A polar protein surface poses an awkward chemical problem: its charged and hydrogen-bonding groups are already well served by water, and a binder has to repay them for every water it displaces. The site here was such a surface, a patch of helix, strand and loop on an HTH MarR-type domain-containing protein from Bacteroidales, and the binder was a nanobody. All structures and outcomes below came from a structural model, so they are plausible predictions that no experiment has checked.

The target sequence: MKTICAMRDVFKAMGNFETAFEKMYQITLNEAMILCALKEASEKVTATNLSKQTELSPSHTSKMLRILEEKGLIVRSLGSEDRRQMYFHLTHTGKQRVNELELDKVEIPDLLKPLFK

The starting nanobody, numbered sequentially rather than by an antibody scheme: EVQLQASGGGLVQAGGSLRLSCAASRSISSSVELGWYRQAPGKQRELVASINSRGIIYYPDSVKGRFAISRDNAENTVYLQMNSLKPEDTAVYYCNTQSPDAKDFWGQGTQVTVSS

Modelled complex:
């Protein structure tokens, strides 16, 4: 029971962080994780790559990609060798938004602060 | 594939206004993103305004509230209205389009000089 109670506190702290993050940036934390993964990629990136990197389900990843595309932050293209393979790229606006996220403006919950130096 | 001509630059006093135009040689309706960038001497090119195919607009904080991007699909032209100009806005301004396959097309720059 002590472990379950501590884990509940961690979930609550993460929920508070996610709410503050969304209020600050007007995108969800999961959307931001996808943008960061695209910024750091050296090659073309597929939805499968993003699902693995973010540990989101394939269906959740596809939903986030659609939302980001509707927001104008990413664009998709077909591969030349495998025409069923969709690749994703940041737009210039998307690159700018990722750079803005790195400003560390969202307060870290006290419970989680020891995880950050 | 798409040729862009930017115009409307010039010398203006601080607090003044300018309107830049960027005419495209072909329809801009297929573009994923249209944008205005600027580059001051010794600095990297930076985005100052963008508009996507769904009409979603972005401005960085440095120009928000002073600059306005718009498009005229009938004239294949994108505009940048620049108000309350400051000396730090002095730069060469470029327009850009991005195709669905992430290819960039850049116009020639137009010089904007803001005197104090």
């Amino acid at each position: 029971m002590k472990t379950i109670c501590a884990m509940r506190d961690v979930f609550k702290a993460m929920g508070n962080f996610e709410t503050a993050f969304e209020k600050m940036y007007q995108i969800t934390l999961n959307e931001a994780m996808i943008l960061c993964a695209l910024k750091e990629a050296s090659e073309k990136v597929t939805a499968t790559n993003l699902s693995k990197q973010t540990e989101l389900s394939p269906s959740h990843t596809s939903k986030m990609l659609r939302i980001l595309e509707e927001k104008g932050l990413i664009v998709r293209s077909l591969g030349s060798e495998d025409r069923r393979q969709m690749y994703f790229h940041l737009t210039h606006t998307g690159k700018q938004r990722v750079n803005e996220l790195e400003l560390d403006k969202v307060e870290i919950p006290d419970l989680l602060k020891p995880l950050f130096k | 594939e798409v040729q862009l001509q930017a115009s409307g630059g010039g010398l203006v006093q601080a607090g003044g206004s300018l309107r830049l135009s960027c005419a495209a040689s072909r329809s801009i309706s297929s573009s994923v993103e249209l944008g205005w960038y600027r580059q001051a001497p010794g600095k990297q090119r930076e985005l100052v305004a963008s508009i996507n195919s769904r009409g979603i607009i972005y401005y960085p904080d440095s120009v928000k509230g002073r600059f306005a991007i718009s498009r005229d699909n009938a004239e294949n032209t994108v505009y940048l209205q620049m108000n309350s100009l400051k000396p730090e806005d002095t730069a060469v301004y470029y327009c850009n389009t991005q195709s669905p396959d992430a290819k960039d097309f850049w116009g020639q720059g137009t010089q904007v000089t803001v005197s104090s």

Each mutant was compared with the reference, the best design up to that point. The starting nanobody, which the model could not place reliably on the target, was the first reference.

The first mutant combined Val32→Ala in CDR1 with Ala102→Pro in CDR3, neither position having any contacts that could be trusted. The pair was predicted to diminish binding. The placement remained uncertain, so the structure offered no explanation.

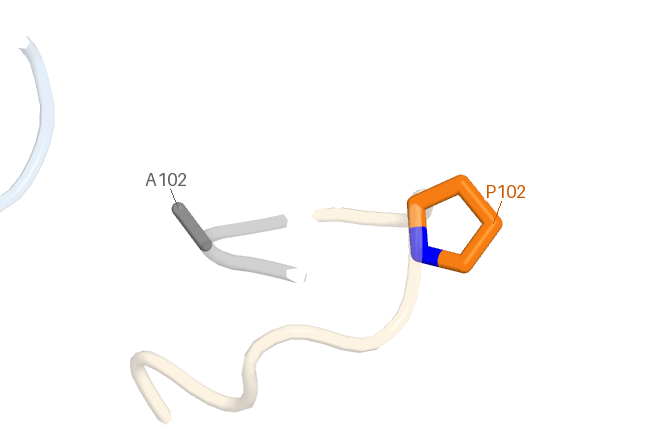
Ala102→Pro on the superposed binders, with the old side chain gray, the new one orange, and no target residue (blue in these close-ups) near enough to draw. Throughout, dashed lines are the polar contacts of just the one model drawn; the discussion ignores those that don't recur across predictions.

Gln98→Tyr changed a CDR3 residue that likewise had no defined partner. This edit was predicted to boost binding, and the mutant became the reference. The nanobody now had a recognizable pose, with Tyr98 lying against the target's Thr91 and His92. A broad, rigid ring probably gave those residues a better surface to rest on than a flexible amide had.

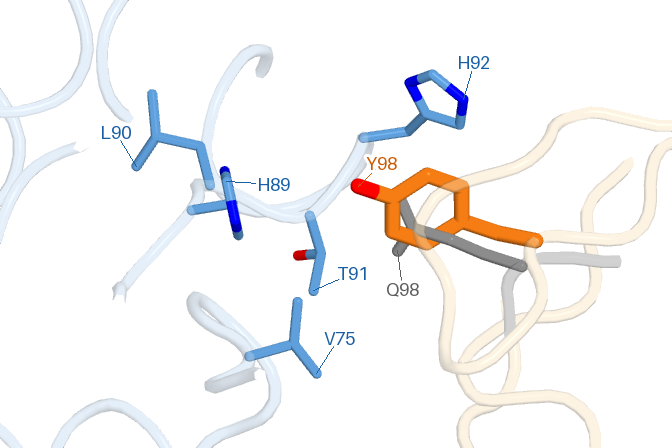
Gln98→Tyr beside the target's Val75, His89, Leu90, Thr91 and His92.

Val32→Ala was then made alone, at a position that now packed against the target's Val75. Predicted binding diminished sharply, and the model could no longer settle on a pose. Alanine lacks valine's two methyl groups and presumably fell short of one of the few hydrophobic side chains in this patch.

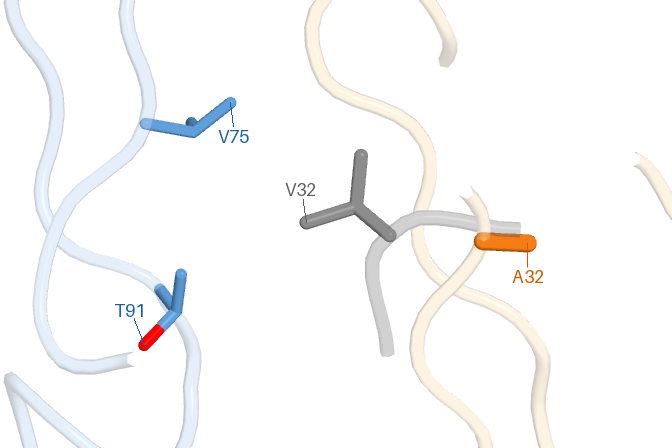
Val32→Ala near the target's Val75 and Thr91, with the designs superposed.

Ser50→Arg in CDR2 came together with Asn96→Ala in CDR3. The serine had hydrogen-bonded to the target's Thr93, while the asparagine only grazed its His92. Together the edits were predicted to diminish binding greatly, leaving no reliable pose. Arginine may have been too bulky for a place where a small hydroxyl fitted, although the alanine could also have contributed.

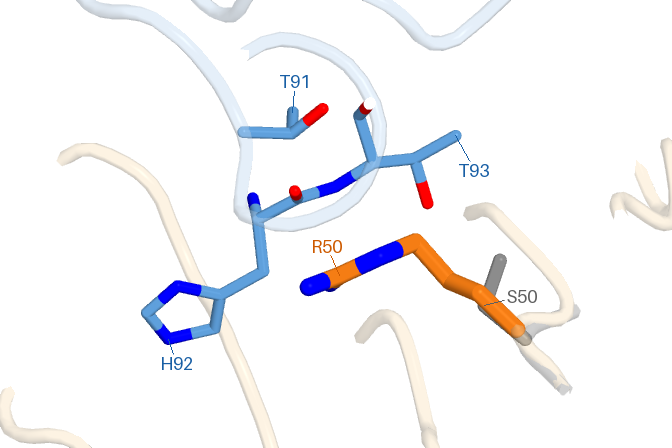
Ser50→Arg overlaid beside the target's Thr91, His92 and Thr93.

The next mutant carried Val32→Ala, Tyr98→Leu and Ser99→Asp. Val32 had touched the target's Val75 and Tyr98 its Thr91 and His92, whereas Ser99 had no lasting partner. Here the prediction was for greatly diminished binding, with no dependable placement. Since Val32→Ala had been as damaging alone, the result said little about the leucine or the aspartate.

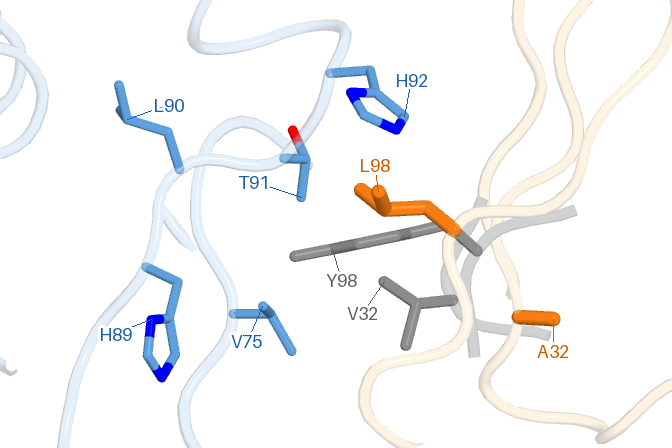
Tyr98→Leu and Val32→Ala overlaid near the target's Val75 and His89 through His92.

Arg54→Lys altered a CDR2 residue that just brushed the target's Glu70, and the accompanying Tyr98→Ser removed the ring from Thr91 and His92. The combination was predicted to diminish binding severely, and the pose became uncertain. Lysine preserved the charge while serine gave up most of a packing surface, making position 98 the likelier cause, though this mutant could not separate them.

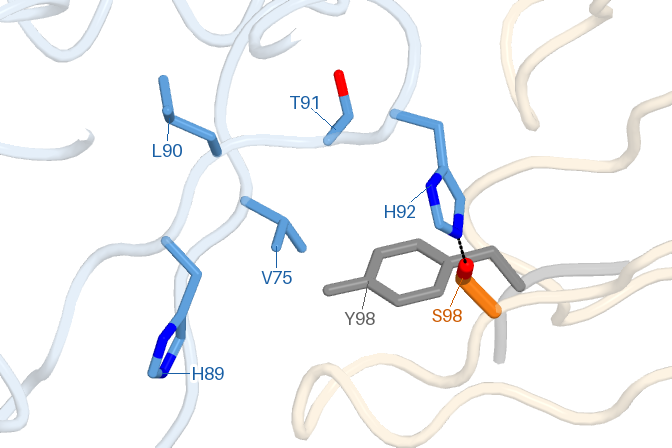
Tyr98→Ser with the target's Val75, His89, Leu90, Thr91 and His92.

Leu34→Met exchanged one hydrophobic residue for another at a CDR1 position with no steady contact to the target. Predicted binding was essentially unchanged, and the reference stayed. Methionine did not engage the target either. The binder's Glu33 picked up packing against target Thr93, and its Arg54 against Glu70, without any evident benefit.

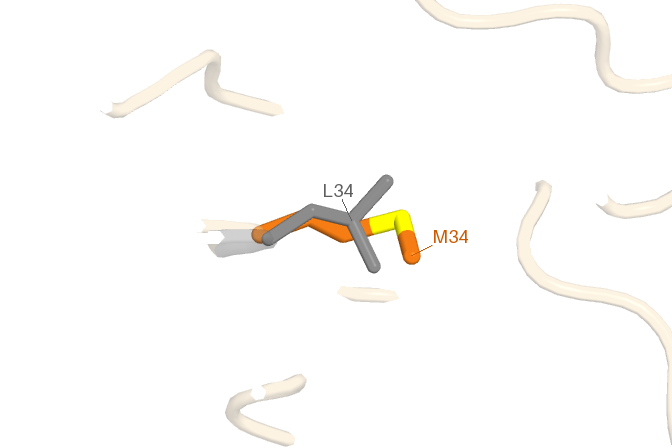
Leu34→Met, with no target residue close enough to draw.

Arg54→Asn, Tyr58→Asp and Asn96→Thr were made together. Arg54 and Asn96 had only skimmed the target, but Tyr58 in CDR2 lay along its helical residues Thr93, Gln96 and Arg97 and hydrogen-bonded to Glu100. The three edits were predicted to diminish binding heavily, and no clear pose survived. I suspect the aspartate most, since it removed a broad ring and would have brought negative charge toward Glu100, but it was not tested alone.

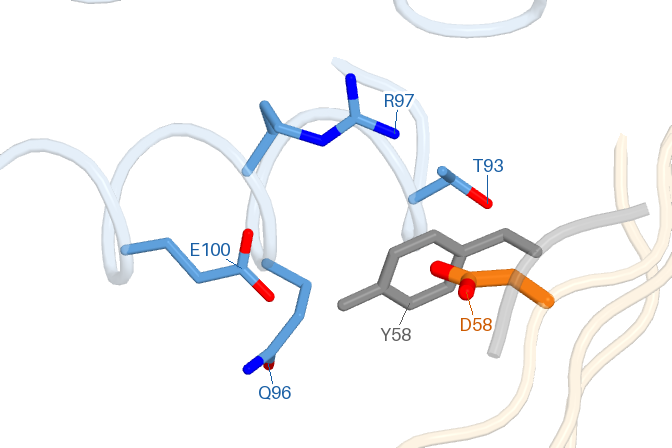
Tyr58→Asp facing the target's Thr93, Gln96, Arg97 and Glu100.

Val32→Lys replaced the partner of the target's Val75, while Asp104→His replaced a CDR3 residue that both packed against and hydrogen-bonded to its His92. Binding diminished steeply in the prediction, and the nanobody lost its defined position. Either edit might have sufficed, as one put a charge at a hydrophobic contact and the other took a carboxylate away from a histidine.

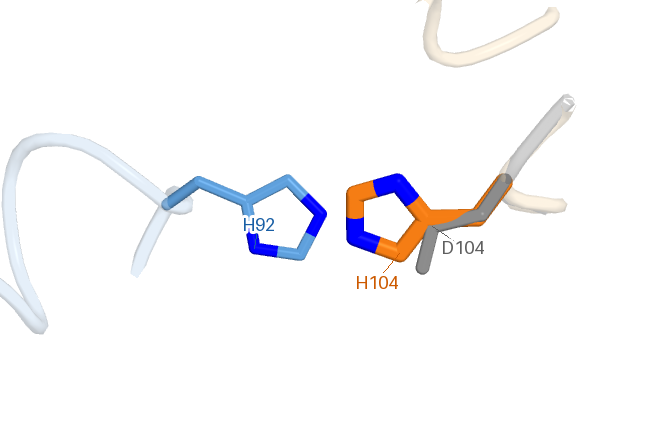
Asp104→His next to the target's His92, with the designs superposed.

Asp104→Gln changed that same partner of His92 with no other edit. It too was predicted to diminish binding greatly, again without a trustworthy pose. Glutamine can form hydrogen bonds, but it is longer and neutral. The target histidine therefore seemed to need aspartate's short reach, its charge, or both.

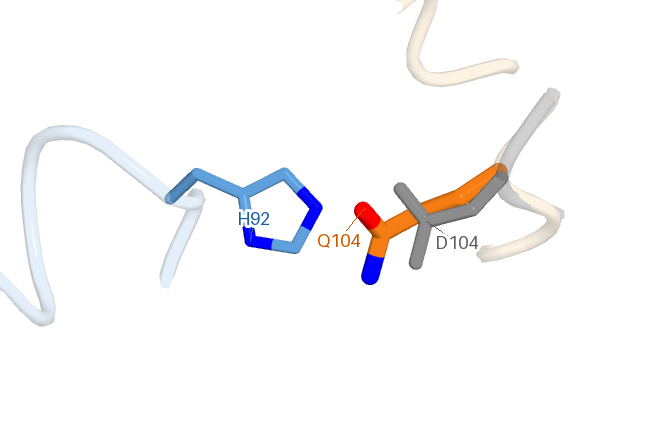
Asp104→Gln overlaid next to the target's His92.

Leu34→Glu was combined with two CDR2 edits, Asn52→Ser and Ile56→Ala. Leu34 had no regular target contact, Asn52 lightly touched the target's Lys71 and Gly72, and Ile56 packed against Lys71. This set was predicted to boost binding greatly, and all three edits entered the reference. Glu34 still found no partner, Ser52 grazed Gly72, and Ala56 kept the contact with Lys71. The gains lay elsewhere: Arg54 packed against the target's Glu69 and formed a salt bridge with it, and Tyr98 hydrogen-bonded to its His89. Smaller side chains may have let CDR2 seat more favorably, but no single edit could be credited.

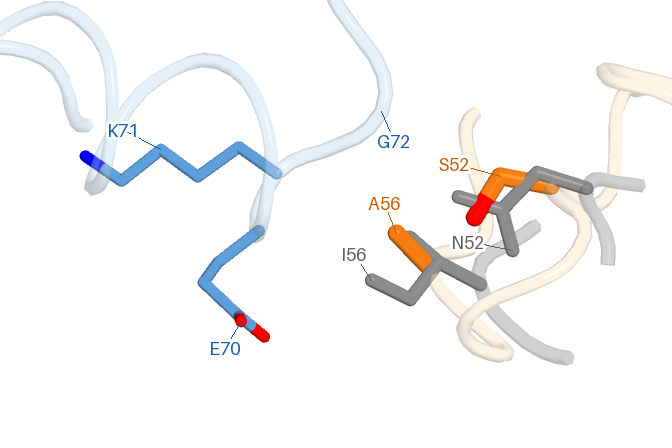
Ile56→Ala and Asn52→Ser beside the target's Glu70, Lys71 and Gly72.

Ser99→Thr and Pro100→Val changed adjacent CDR3 residues, the serine without a steady contact and the proline just reaching the target's His89. The model predicted that they would boost binding, and this mutant took over as the reference. Thr99 remained unengaged, but Val100 packed against Val75 and Ser77 on a target strand. Glu33 gained a hydrogen bond to target Thr91, and Tyr98 one to the backbone of Leu90, while Asp104 lost its packing on His92 but kept the hydrogen bond. The new packing or a backbone freed from proline could have helped, as could the threonine.

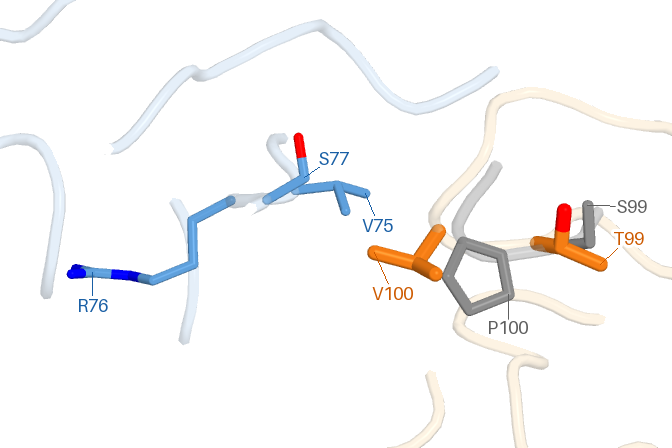
Pro100→Val and Ser99→Thr near the target's Val75, Arg76 and Ser77.

Ala56→Asp placed a carboxylate where a methyl group had rested on the target's Lys71. The edit was predicted to diminish binding drastically. Asp56 still packed against the lysine but made no salt bridge. Meanwhile Glu33 lost its hydrogen bond to Thr91, Arg54 its packing on Glu69, and Val100 its packing on Val75. The position had accepted both isoleucine and alanine, so charge was a likelier problem than size, perhaps because the carboxylate shed water without compensation near the target's Glu70.

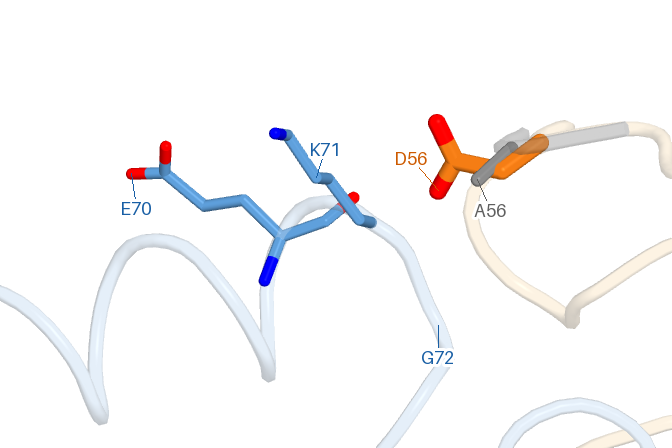
Ala56→Asp beside the target's Glu70, Lys71 and Gly72.

Glu33→Asp was paired with Ser50→Arg. Glu33 in CDR1 had hydrogen-bonded to the target's Thr91 and Thr93 and to the backbone of His92 and Thr93, besides packing on His92; Ser50 also bonded to Thr93. Greatly diminished binding was predicted. The nanobody moved to a different pose, with Asp33 near the target's Glu31 and Arg50 against its Ile67 and close to its Arg66, giving two like-charge pairings. A shorter acid, a bulkier neighbor, or both had probably disrupted the original network around Thr93.

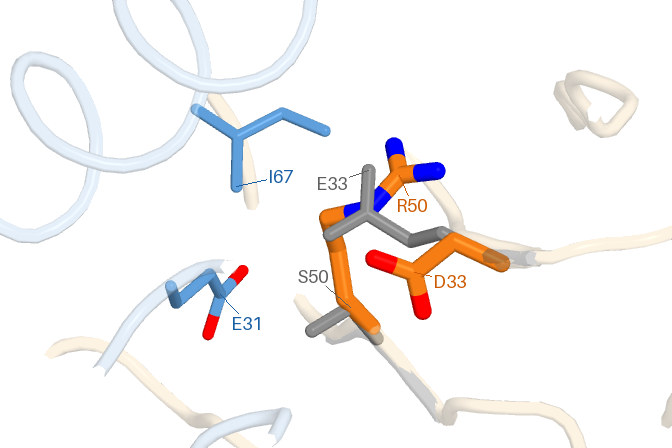
Glu33→Asp and Ser50→Arg with the target's Glu31 and Ile67, the binders superposed.

Arg54→Lys returned as a single edit, now that the arginine packed against the target's Glu69 and formed a salt bridge with it. It left predicted binding about the same and was not kept. Lysine retained the packing without the salt bridge, suggesting that this ion pair added little, as is common for those exposed to water.

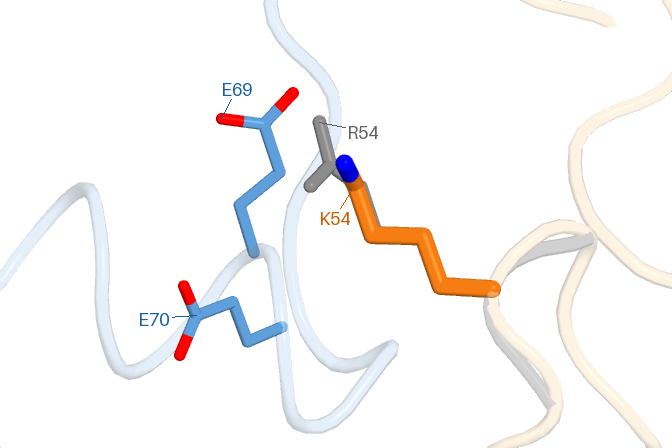
Arg54→Lys near the target's Glu69 and Glu70.

Tyr98→Phe removed the hydroxyl from a residue that packed on the target's His89, Thr91 and His92 and hydrogen-bonded to His89 and the Leu90 backbone. No appreciable change in binding was predicted, so tyrosine stayed. Phenylalanine kept all three packing partners but neither hydrogen bond. Val100 gained a backbone hydrogen bond to His89 and lost its contact with Val75, and Tyr58 stopped packing on target Glu100. The ring appeared to supply most of what position 98 offered.

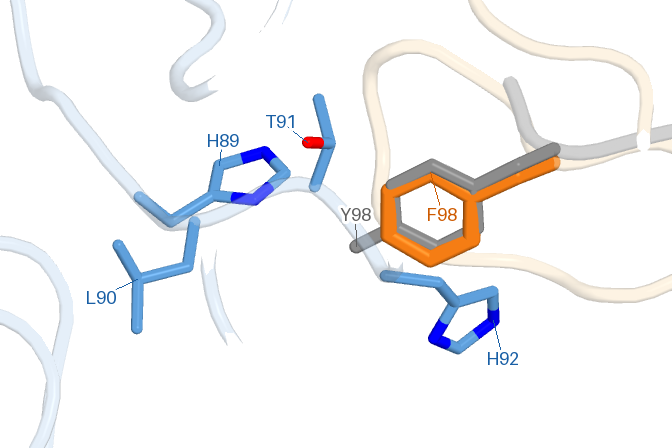
Tyr98→Phe beside the target's His89, Leu90, Thr91 and His92.

Val100→Ser put a small polar residue where valine had packed on the target's Val75 and Ser77. Predicted binding held roughly level, and the reference was retained. Serine only brushed Val75, Arg76, Ser77 and His89. Valine's packing thus seemed dispensable, and the earlier gain may have owed more to losing the proline or adding Thr99.

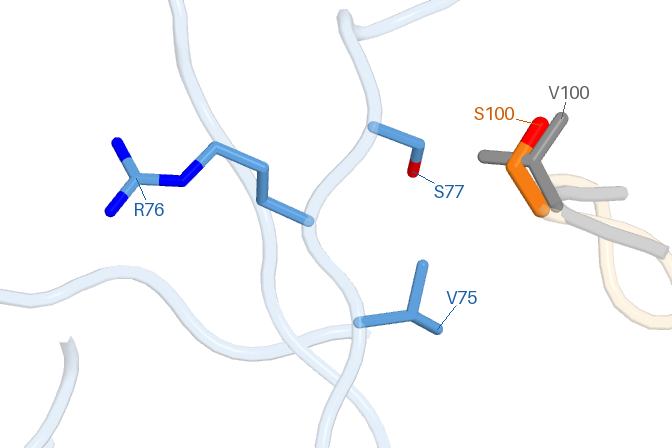
Val100→Ser near the target's Val75, Arg76 and Ser77.

The best design overall carried Leu34→Glu, Asn52→Ser, Ile56→Ala, Gln98→Tyr, Ser99→Thr and Pro100→Val. It was predicted to bind far better than the starting nanobody, although the model was only moderately confident of its interface.

Its sequence: EVQLQASGGGLVQAGGSLRLSCAASRSISSSVEEGWYRQAPGKQRELVASISSRGAIYYPDSVKGRFAISRDNAENTVYLQMNSLKPEDTAVYYCNTYTVDAKDFWGQGTQVTVSS

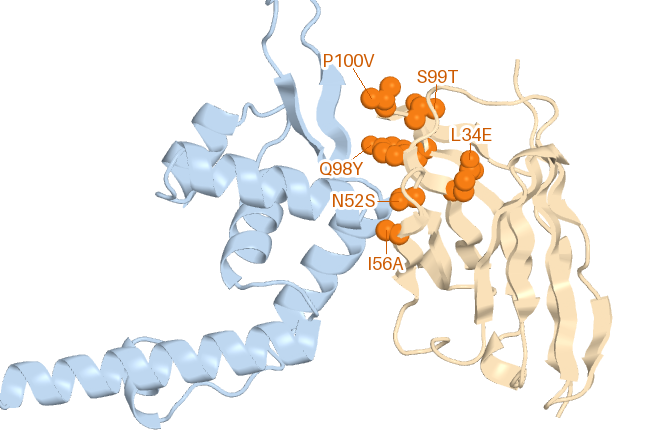
The final complex, with the target pale blue, the binder pale orange, and side chains that differ from the start as orange spheres.

The predictions favored a binder built around the target's stretch from His89 to Thr93. The best-supported requirements were an aromatic ring at binder position 98, either tyrosine or phenylalanine, an aspartate at 104 facing His92, and valine's hydrophobic bulk at 32 against Val75. The hydrogen bonds from Glu33 and Ser50 and the ring of Tyr58 along the target helix also looked worth preserving, though those residues were changed only in combination. The binder's Leu47 on target Gln96 and Ala102 on His89 completed the interface, without being tested individually.

At the edges, the model favored a small, uncharged residue at 56 against the target's Lys71, and accepted arginine or lysine at 54 and valine or serine at 100. It disfavored shrinking Val32, replacing Asp104 with a neutral amide, putting an acid at 56 merely because a lysine was nearby, and both combinations that placed arginine at 50.